# Designing an antibody against an Asp23/Gls24 family protein

The starting design is an antibody Fv whose heavy-chain loops lie along a helix of the target, an Asp23/Gls24 family envelope stress response protein from Mycoplasmatota. All structures and outcomes here are a model's predictions, plausible but untested.

Target: MNLVEIKEIIDNAISSIAGIVEITPLEAENNVDFENTGLIVKTNPKHEDLIDITIGLVIMNNISAKNIVEEIHQIVTYYLAQKSLSLGSLTIYIKGIK

Starting design: VH: QVQLQHSGGGLEQPGGSLRISCAASGFDIRSSYLSWVRQAPGKGLQWVSTILVFLGETHYADSVRGRFTVSRDTSKNMVYLQMNSLRVEDTALYYCVKHGFGSHFWGQGTLVTVSS VL: DIQMTQSPATLSVSPGETVTLSCRASQSVGISLAWYRHKAGQAPMILVSGDSSRASGAPARFSGSGYGTEFTLTITSLQSEDFAVYYCLQTHNLHYTFGQGTKVEVK

Co-folded model of the target and the binder:
Amino acid sequence: MNLVEIKEIIDNAISSIAGIVEITPLEAENNVDFENTGLIVKTNPKHEDLIDITIGLVIMNNISAKNIVEEIHQIVTYYLAQKSLSLGSLTIYIKGIK
Amino acid sequence: QVQLQHSGGGLEQPGGSLRISCAASGFDIRSSYLSWVRQAPGKGLQWVSTILVFLGETHYADSVRGRFTVSRDTSKNMVYLQMNSLRVEDTALYYCVKHGFGSHFWGQGTLVTVSS
Amino acid sequence: DIQMTQSPATLSVSPGETVTLSCRASQSVGISLAWYRHKAGQAPMILVSGDSSRASGAPARFSGSGYGTEFTLTITSLQSEDFAVYYCLQTHNLHYTFGQGTKVEVK
Repeated sequence: MNLVEIKEIIDNAISSIAGIVEITPLEAENNVDFENTGLIVKTNPKHEDLIDITIGLVIMNNISAKNIVEEIHQIVTYYLAQKSLSLGSLTIYIKGIK
Repeated sequence: QVQLQHSGGGLEQPGGSLRISCAASGFDIRSSYLSWVRQAPGKGLQWVSTILVFLGETHYADSVRGRFTVSRDTSKNMVYLQMNSLRVEDTALYYCVKHGFGSHFWGQGTLVTVSS
Repeated sequence: DIQMTQSPATLSVSPGETVTLSCRASQSVGISLAWYRHKAGQAPMILVSGDSSRASGAPARFSGSGYGTEFTLTITSLQSEDFAVYYCLQTHNLHYTFGQGTKVEVK
């Protein structure tokens, strides 16, 4: 399983979503964002075919966070399905609004 | 408030074609998953198709693949189901369903009848 | 398409009872499974999805579990509105399939 490839696909795809200002580092609640990228992709601890994704975002003022989350959900669901993988959890932190 | 208004249902003969429509209000379909689900008389729910509107990706049940096409018009906030090569077993109440992460909403349905 | 088989087909029970409904997939669907309650004259209501998370607005008496090919829905202390048809829906790889339904009826 190539988590690096999945991470790159998600990072590139997020750049196509209107209303995202930036991906921003996840603060060290658990030290899992080692490269301070704001994007954590890992296998689910219970089921290795499930992928857990955590994203930190800054979004534009007057943009629906719900719509952004739904668009990200489509991206990750589609690309994981191409790899015969499934989404486990998707956690999105809105770290700021500009 | 979220509404899904159906149109285009009716009677058609086997081998014919029909287009049904779903007009959305209260949300922008661009960010949504939209599905067509049908229920034949006296039967259970059957998934027909899904469109990931943001990506434009479409998916179909085996029973309709090659005969039905789902499409979108985001400028009109509309989703369509083009049904070709209709068969008697396509007779059903067809629902447009908004779904995805966190929200689900079903329209009232439109009846499609296929008979000689 | 992945086939979804629900059991039992019909369940006759009294109000206040606890019941367990089963759904079996013809191949693994991971956790990509949802449960719906469909009461006559109403739109289907989603109860549980994904990692056994209860859907927003679904009563606390509903809980799901399962992974891969075997899934259950448990309803504790059945209420009058729970006498309905229940469907499982698998959403694996964006190719969805409903089970045939389980009818829960008053004894």

Numbering is sequential along each chain. Binder residues are labelled heavy or light; all others are the target's. The heavy chain covers the helix from Val69 to Tyr78, while the light chain reaches Thr77, Tyr78, Ala81 and the loops bearing His47 and Ser86.

## Round 1: heavy S31G and F101L

Problem: Heavy Ser31 (CDR-H1) hydrogen-bonds to Glu71, and heavy Phe101 (CDR-H3) rests on Val69 and His73. What do smaller residues do?

Solution: Predicted binding is improved, making this the running best. Heavy Leu101 adds contact with Glu70, and heavy Gly31 releases Glu71, which forms a salt bridge with heavy Arg30. Either substitution could be responsible.

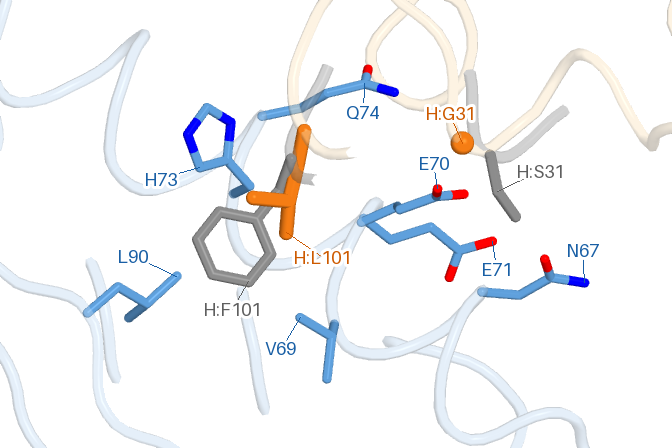
Heavy S31G and F101L near the target's Val69, Glu70, Glu71 and His73, with old side chains gray, new ones orange and target residues blue. Throughout, dashed lines are the polar contacts of just the one model drawn; the description keeps to bonds found in a majority of the models.

## Round 2: light L94F

Problem: Light Leu94 (CDR-L3) sits against Thr77, Tyr78 and Ala81. How does a ring fare here?

Solution: It reduces predicted binding. Phenylalanine touches the same residues, but heavy Tyr33 loses its hydrogen bonds to His73, so the extra bulk may unsettle the fit.

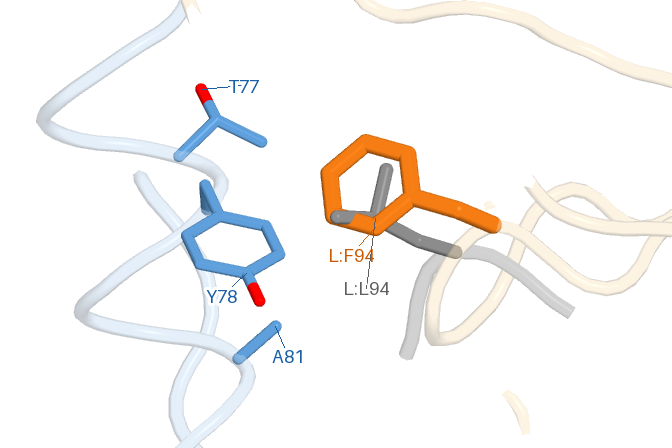
Light L94F beside Thr77, Tyr78 and Ala81.

## Round 3: heavy V53S and light N93W

Problem: Heavy Val53 (CDR-H2) makes a backbone hydrogen bond with Gln74, and light Asn93 grazes Ala81 and Ser84. What follows from serine and tryptophan?

Solution: Predicted binding is reduced. Heavy Ser53 loses the bond, light Trp93 only brushes Ser84, and heavy Arg30's salt bridge disappears. The blame cannot be divided.

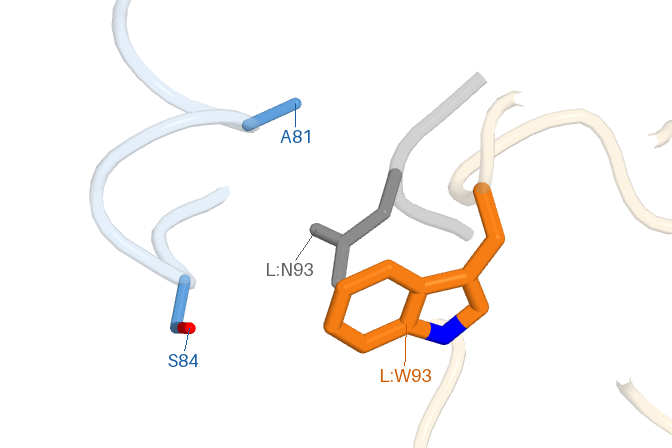
Light N93W beside Ala81 and Ser84.

## Round 4: light L94V

Problem: What if light Leu94, spanning Thr77, Tyr78 and Ala81, becomes valine?

Solution: The result is reduced predicted binding. Valine keeps only Tyr78, probably being too short for the patch.

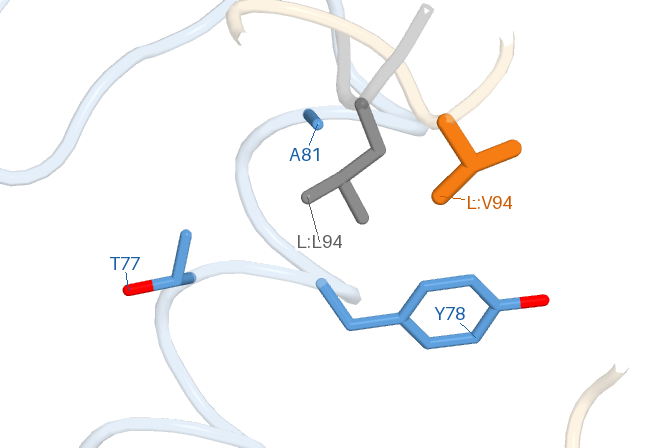
Light L94V with Thr77, Tyr78 and Ala81.

## Round 5: heavy H59M

Problem: Heavy His59 (CDR-H2) hardly reaches Tyr78. What does methionine change?

Solution: Predicted binding improves, and heavy H59M joins the running best. Methionine packs against Tyr78, as heavy Leu52 now does too. A flexible, nonpolar chain likely suits the aromatic ring.

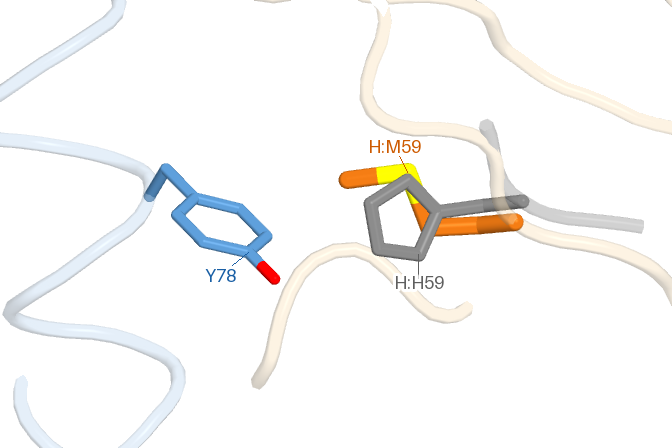
Heavy H59M beside Tyr78.

## Round 6: light L94I

Problem: Can isoleucine stand in for its isomer, light Leu94, against Thr77, Tyr78 and Ala81?

Solution: Predicted binding is reduced. The contacts stay the same and do not explain why; the position of the branch may matter.

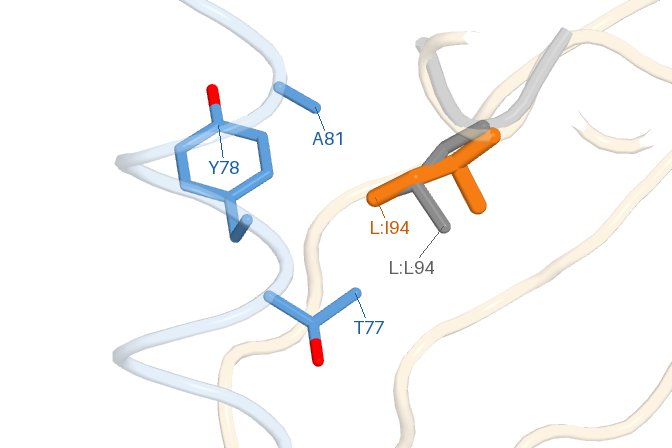
Light L94I against Thr77, Tyr78 and Ala81.

## Round 7: heavy M59P and L101G

Problem: Heavy Met59 covers Tyr78, and heavy Leu101 covers Val69, Glu70 and His73. What happens with proline and glycine?

Solution: Together they reduce predicted binding. Heavy Pro59 has no lasting target contact and heavy Gly101 merely skims Glu70, so lost packing is the likely cause.

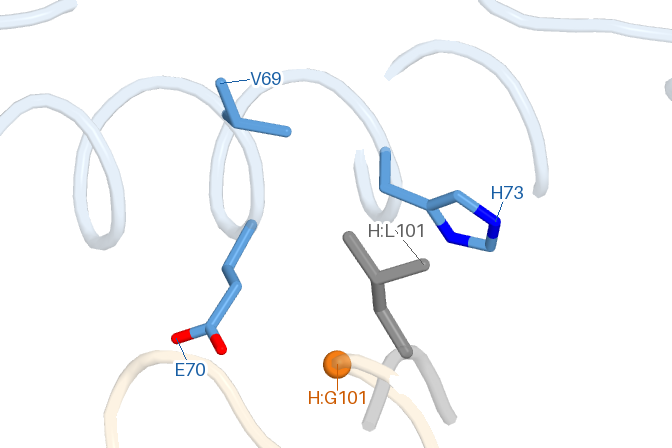
Heavy L101G near Val69, Glu70 and His73.

## Round 8: heavy L55I and E57Q

Problem: In CDR-H2, heavy Leu55 lies on Gln74, Ile75 and Tyr78, and heavy Glu57 hydrogen-bonds to Tyr78. How do close relatives compare?

Solution: Predicted binding is essentially unchanged, and the running best stands. Both replacements keep those contacts, suggesting that the bond to Tyr78 needs no charge.

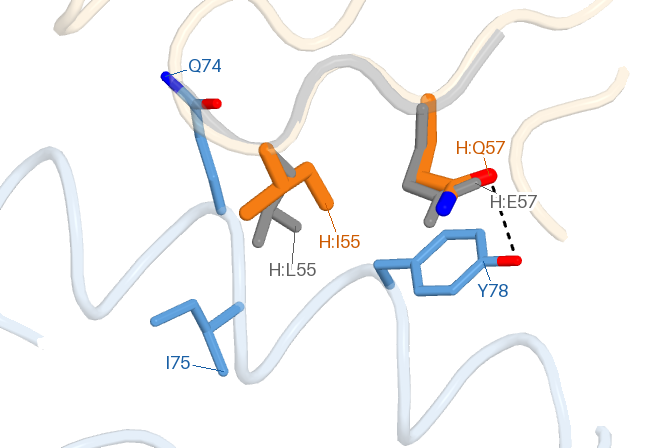
Heavy L55I and E57Q with Gln74, Ile75 and Tyr78.

## Round 9: heavy Y33R

Problem: Heavy Tyr33 (CDR-H1) packs against His73, Gln74 and Thr77, hydrogen-bonding to His73 and Thr77. What does arginine do there?

Solution: Predicted binding is greatly reduced. Arginine only grazes His73 and Gln74; a flexible, charged chain apparently cannot replace the flat ring.

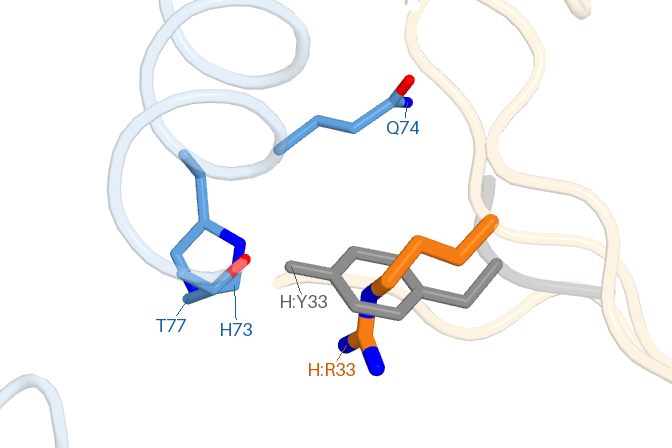
Heavy Y33R beside His73, Gln74 and Thr77.

## Round 10: heavy F54M and L101V

Problem: Heavy Phe54 (CDR-H2) touches Ile17, Glu71 and Ile75, and heavy Leu101 touches Val69, Glu70 and His73. How do methionine and valine compare?

Solution: This pair shows reduced predicted binding. Heavy Met54 misses Ile17, and heavy Val101 retains only His73. Either loss could account for it.

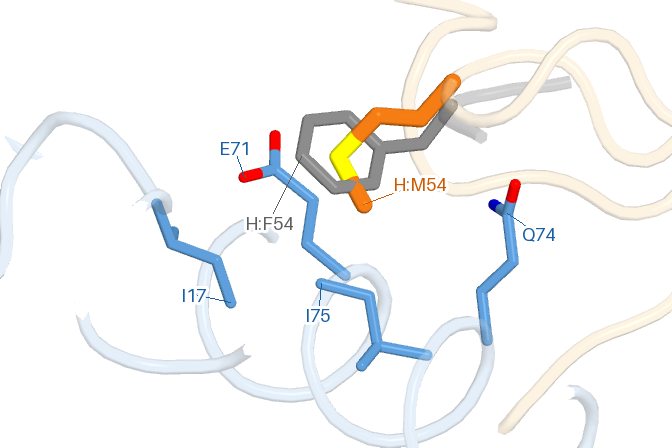
Heavy F54M among Ile17, Glu71, Gln74 and Ile75.

## Round 11: heavy L55P and light N93S

Problem: Heavy Leu55 also bonds to Gln74 through backbone, and in the running best light Asn93 hydrogen-bonds to Ser84. What do proline and serine bring?

Solution: Predicted binding is sharply reduced, and the model cannot place the antibody reliably. Proline lacks a backbone NH and may distort the loop, though the serine could contribute.

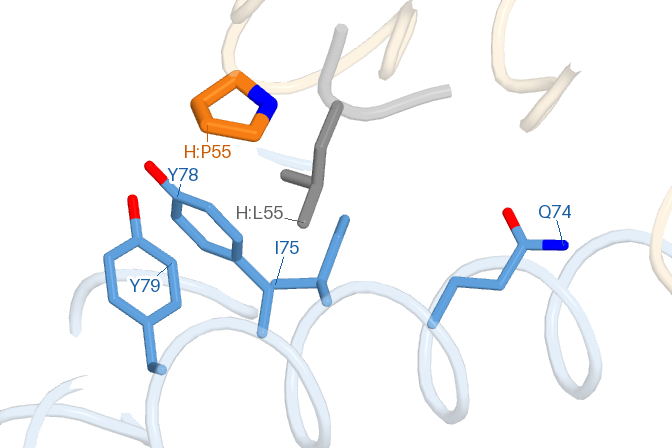
Heavy L55P near Gln74, Ile75 and Tyr78.

## Round 12: heavy L52E and light G30N

Problem: Heavy Leu52 (CDR-H2) leans on Gln74 and Tyr78, while light Gly30 (CDR-L1) just reaches Asp49. What if both become polar?

Solution: A large reduction in predicted binding follows. Heavy Glu52 hydrogen-bonds to Gln74 and light Asn30 to Ser86, but the antibody shifts, losing heavy Arg30's salt bridge. Putting charge into the nonpolar cluster around Tyr78 may be the cost.

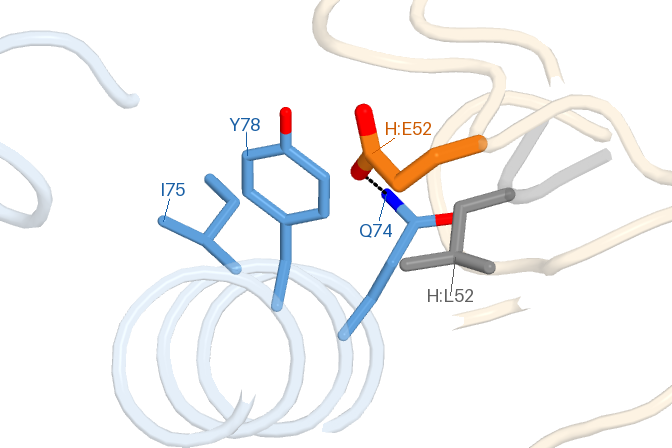
Heavy L52E beside Gln74, Ile75 and Tyr78.

## Round 13: heavy S32T and F54V

Problem: Heavy Ser32 (CDR-H1) has a backbone hydrogen bond with Gln74, and heavy Phe54 spans Ile17, Glu71 and Ile75. How do threonine and valine fit?

Solution: Predicted binding is much reduced. Heavy Val54 keeps only Ile75, and heavy Gly31 and Thr32 no longer bond to Gln74. Lost packing and a disturbed loop may both matter.

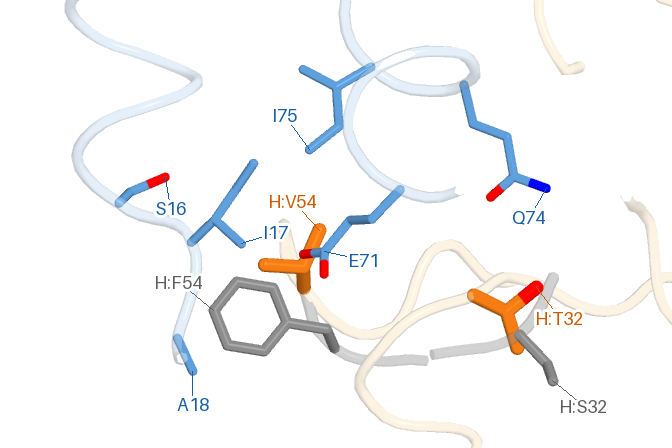
Heavy S32T and F54V near Ile17, Glu71, Gln74 and Ile75, with the old binder laid onto the new pose.

## Round 14: heavy Y33F

Problem: Heavy Tyr33 hydrogen-bonds to His73 and Thr77. What happens without its hydroxyl?

Solution: Predicted binding stays about the same, so the running best is kept. The bonds vanish while the packing remains, which points to the ring as the important part.

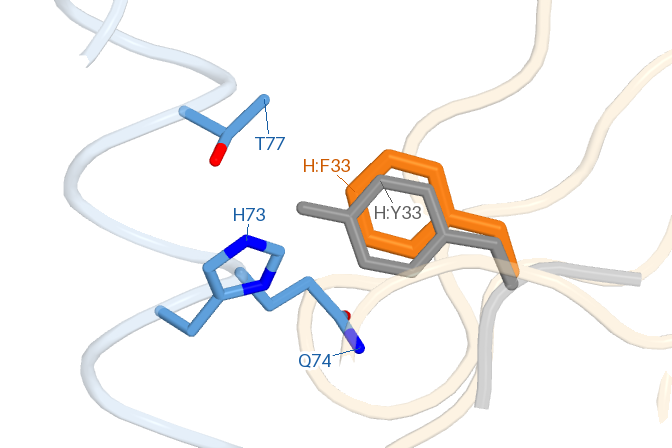
Heavy Y33F against His73, Gln74 and Thr77.

## Round 15: heavy L55N

Problem: How does asparagine, similar in size but polar, compare with heavy Leu55 on Gln74, Ile75 and Tyr78?

Solution: It greatly reduces predicted binding, leaving no trustworthy pose. With isoleucine tolerated in round 8, this site seems to need a nonpolar side chain.

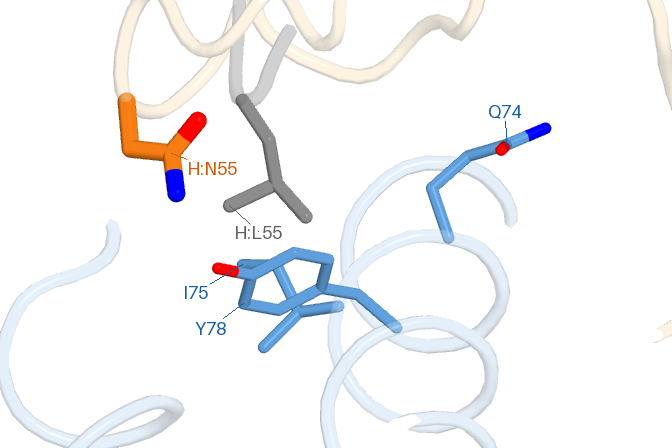
Heavy L55N near Gln74, Ile75 and Tyr78.

## Round 16: heavy Y33P and E57S

Problem: Heavy Tyr33 covers His73, Gln74 and Thr77, and heavy Glu57 bonds to Tyr78. What comes of proline and serine?

Solution: Predicted binding is heavily reduced. The antibody moves, with heavy Pro33 scarcely meeting Gln74 and heavy Ser57 scarcely meeting Tyr78. Round 9 suggests that losing the aromatic ring could suffice.

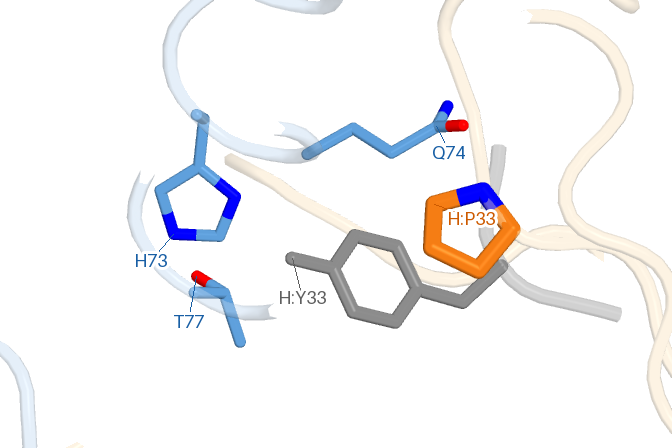
Heavy Y33P beside His73, Gln74 and Thr77.

## Round 17: heavy L101F and light L94P

Problem: Heavy Leu101 meets Val69, Glu70 and His73; light Leu94 meets Thr77, Tyr78 and Ala81. What if the first reverts and the second becomes proline?

Solution: Here predicted binding is strongly reduced. Heavy Phe101 gives up Glu70 and light Pro94 holds only Tyr78, so thinner packing at both sites may contribute.

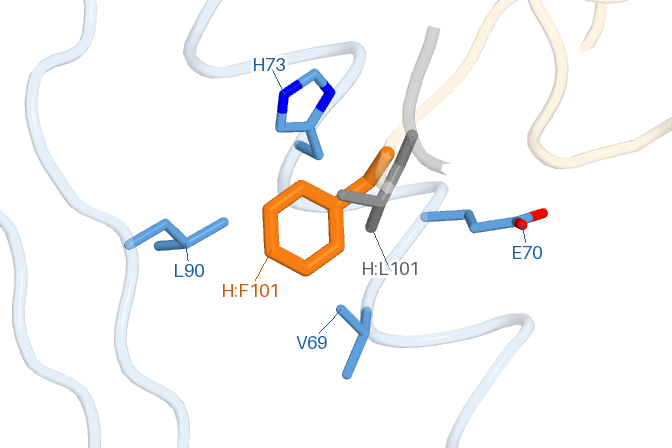
Heavy L101F near Val69, Glu70 and His73.

## What this target wants

The best design overall comes from round 5 and carries heavy S31G, H59M and F101L, with improved predicted binding over the start and a confidently modelled interface.

Final design: VH: QVQLQHSGGGLEQPGGSLRISCAASGFDIRGSYLSWVRQAPGKGLQWVSTILVFLGETMYADSVRGRFTVSRDTSKNMVYLQMNSLRVEDTALYYCVKHGLGSHFWGQGTLVTVSS VL: DIQMTQSPATLSVSPGETVTLSCRASQSVGISLAWYRHKAGQAPMILVSGDSSRASGAPARFSGSGYGTEFTLTITSLQSEDFAVYYCLQTHNLHYTFGQGTKVEVK

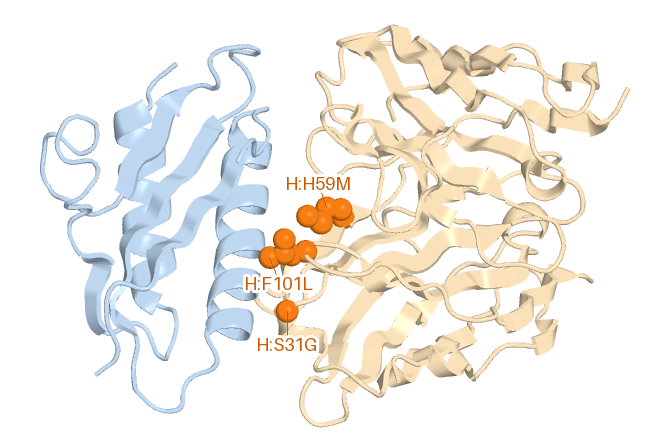
The final complex, with the target pale blue, the binder pale orange and side chains that differ from the start as orange spheres.

The predictions favor nonpolar packing along the helix, with backbone hydrogen bonds from heavy CDR-H1 and CDR-H2 converging on Gln74. They favor an aromatic ring at heavy 33, phenylalanine at heavy 54, and leucine or isoleucine at heavy 55. Around Tyr78 they prefer heavy Leu52, heavy Met59 and specifically leucine at light 94, with glutamate or glutamine at heavy 57. Heavy Gly31 and Leu101 are favored as a pair, alongside heavy Arg30's salt bridge to Glu71.

They argue against shortening these packing side chains, introducing proline at the interface, or trading nonpolar contact for charged or polar groups, even when new hydrogen bonds form.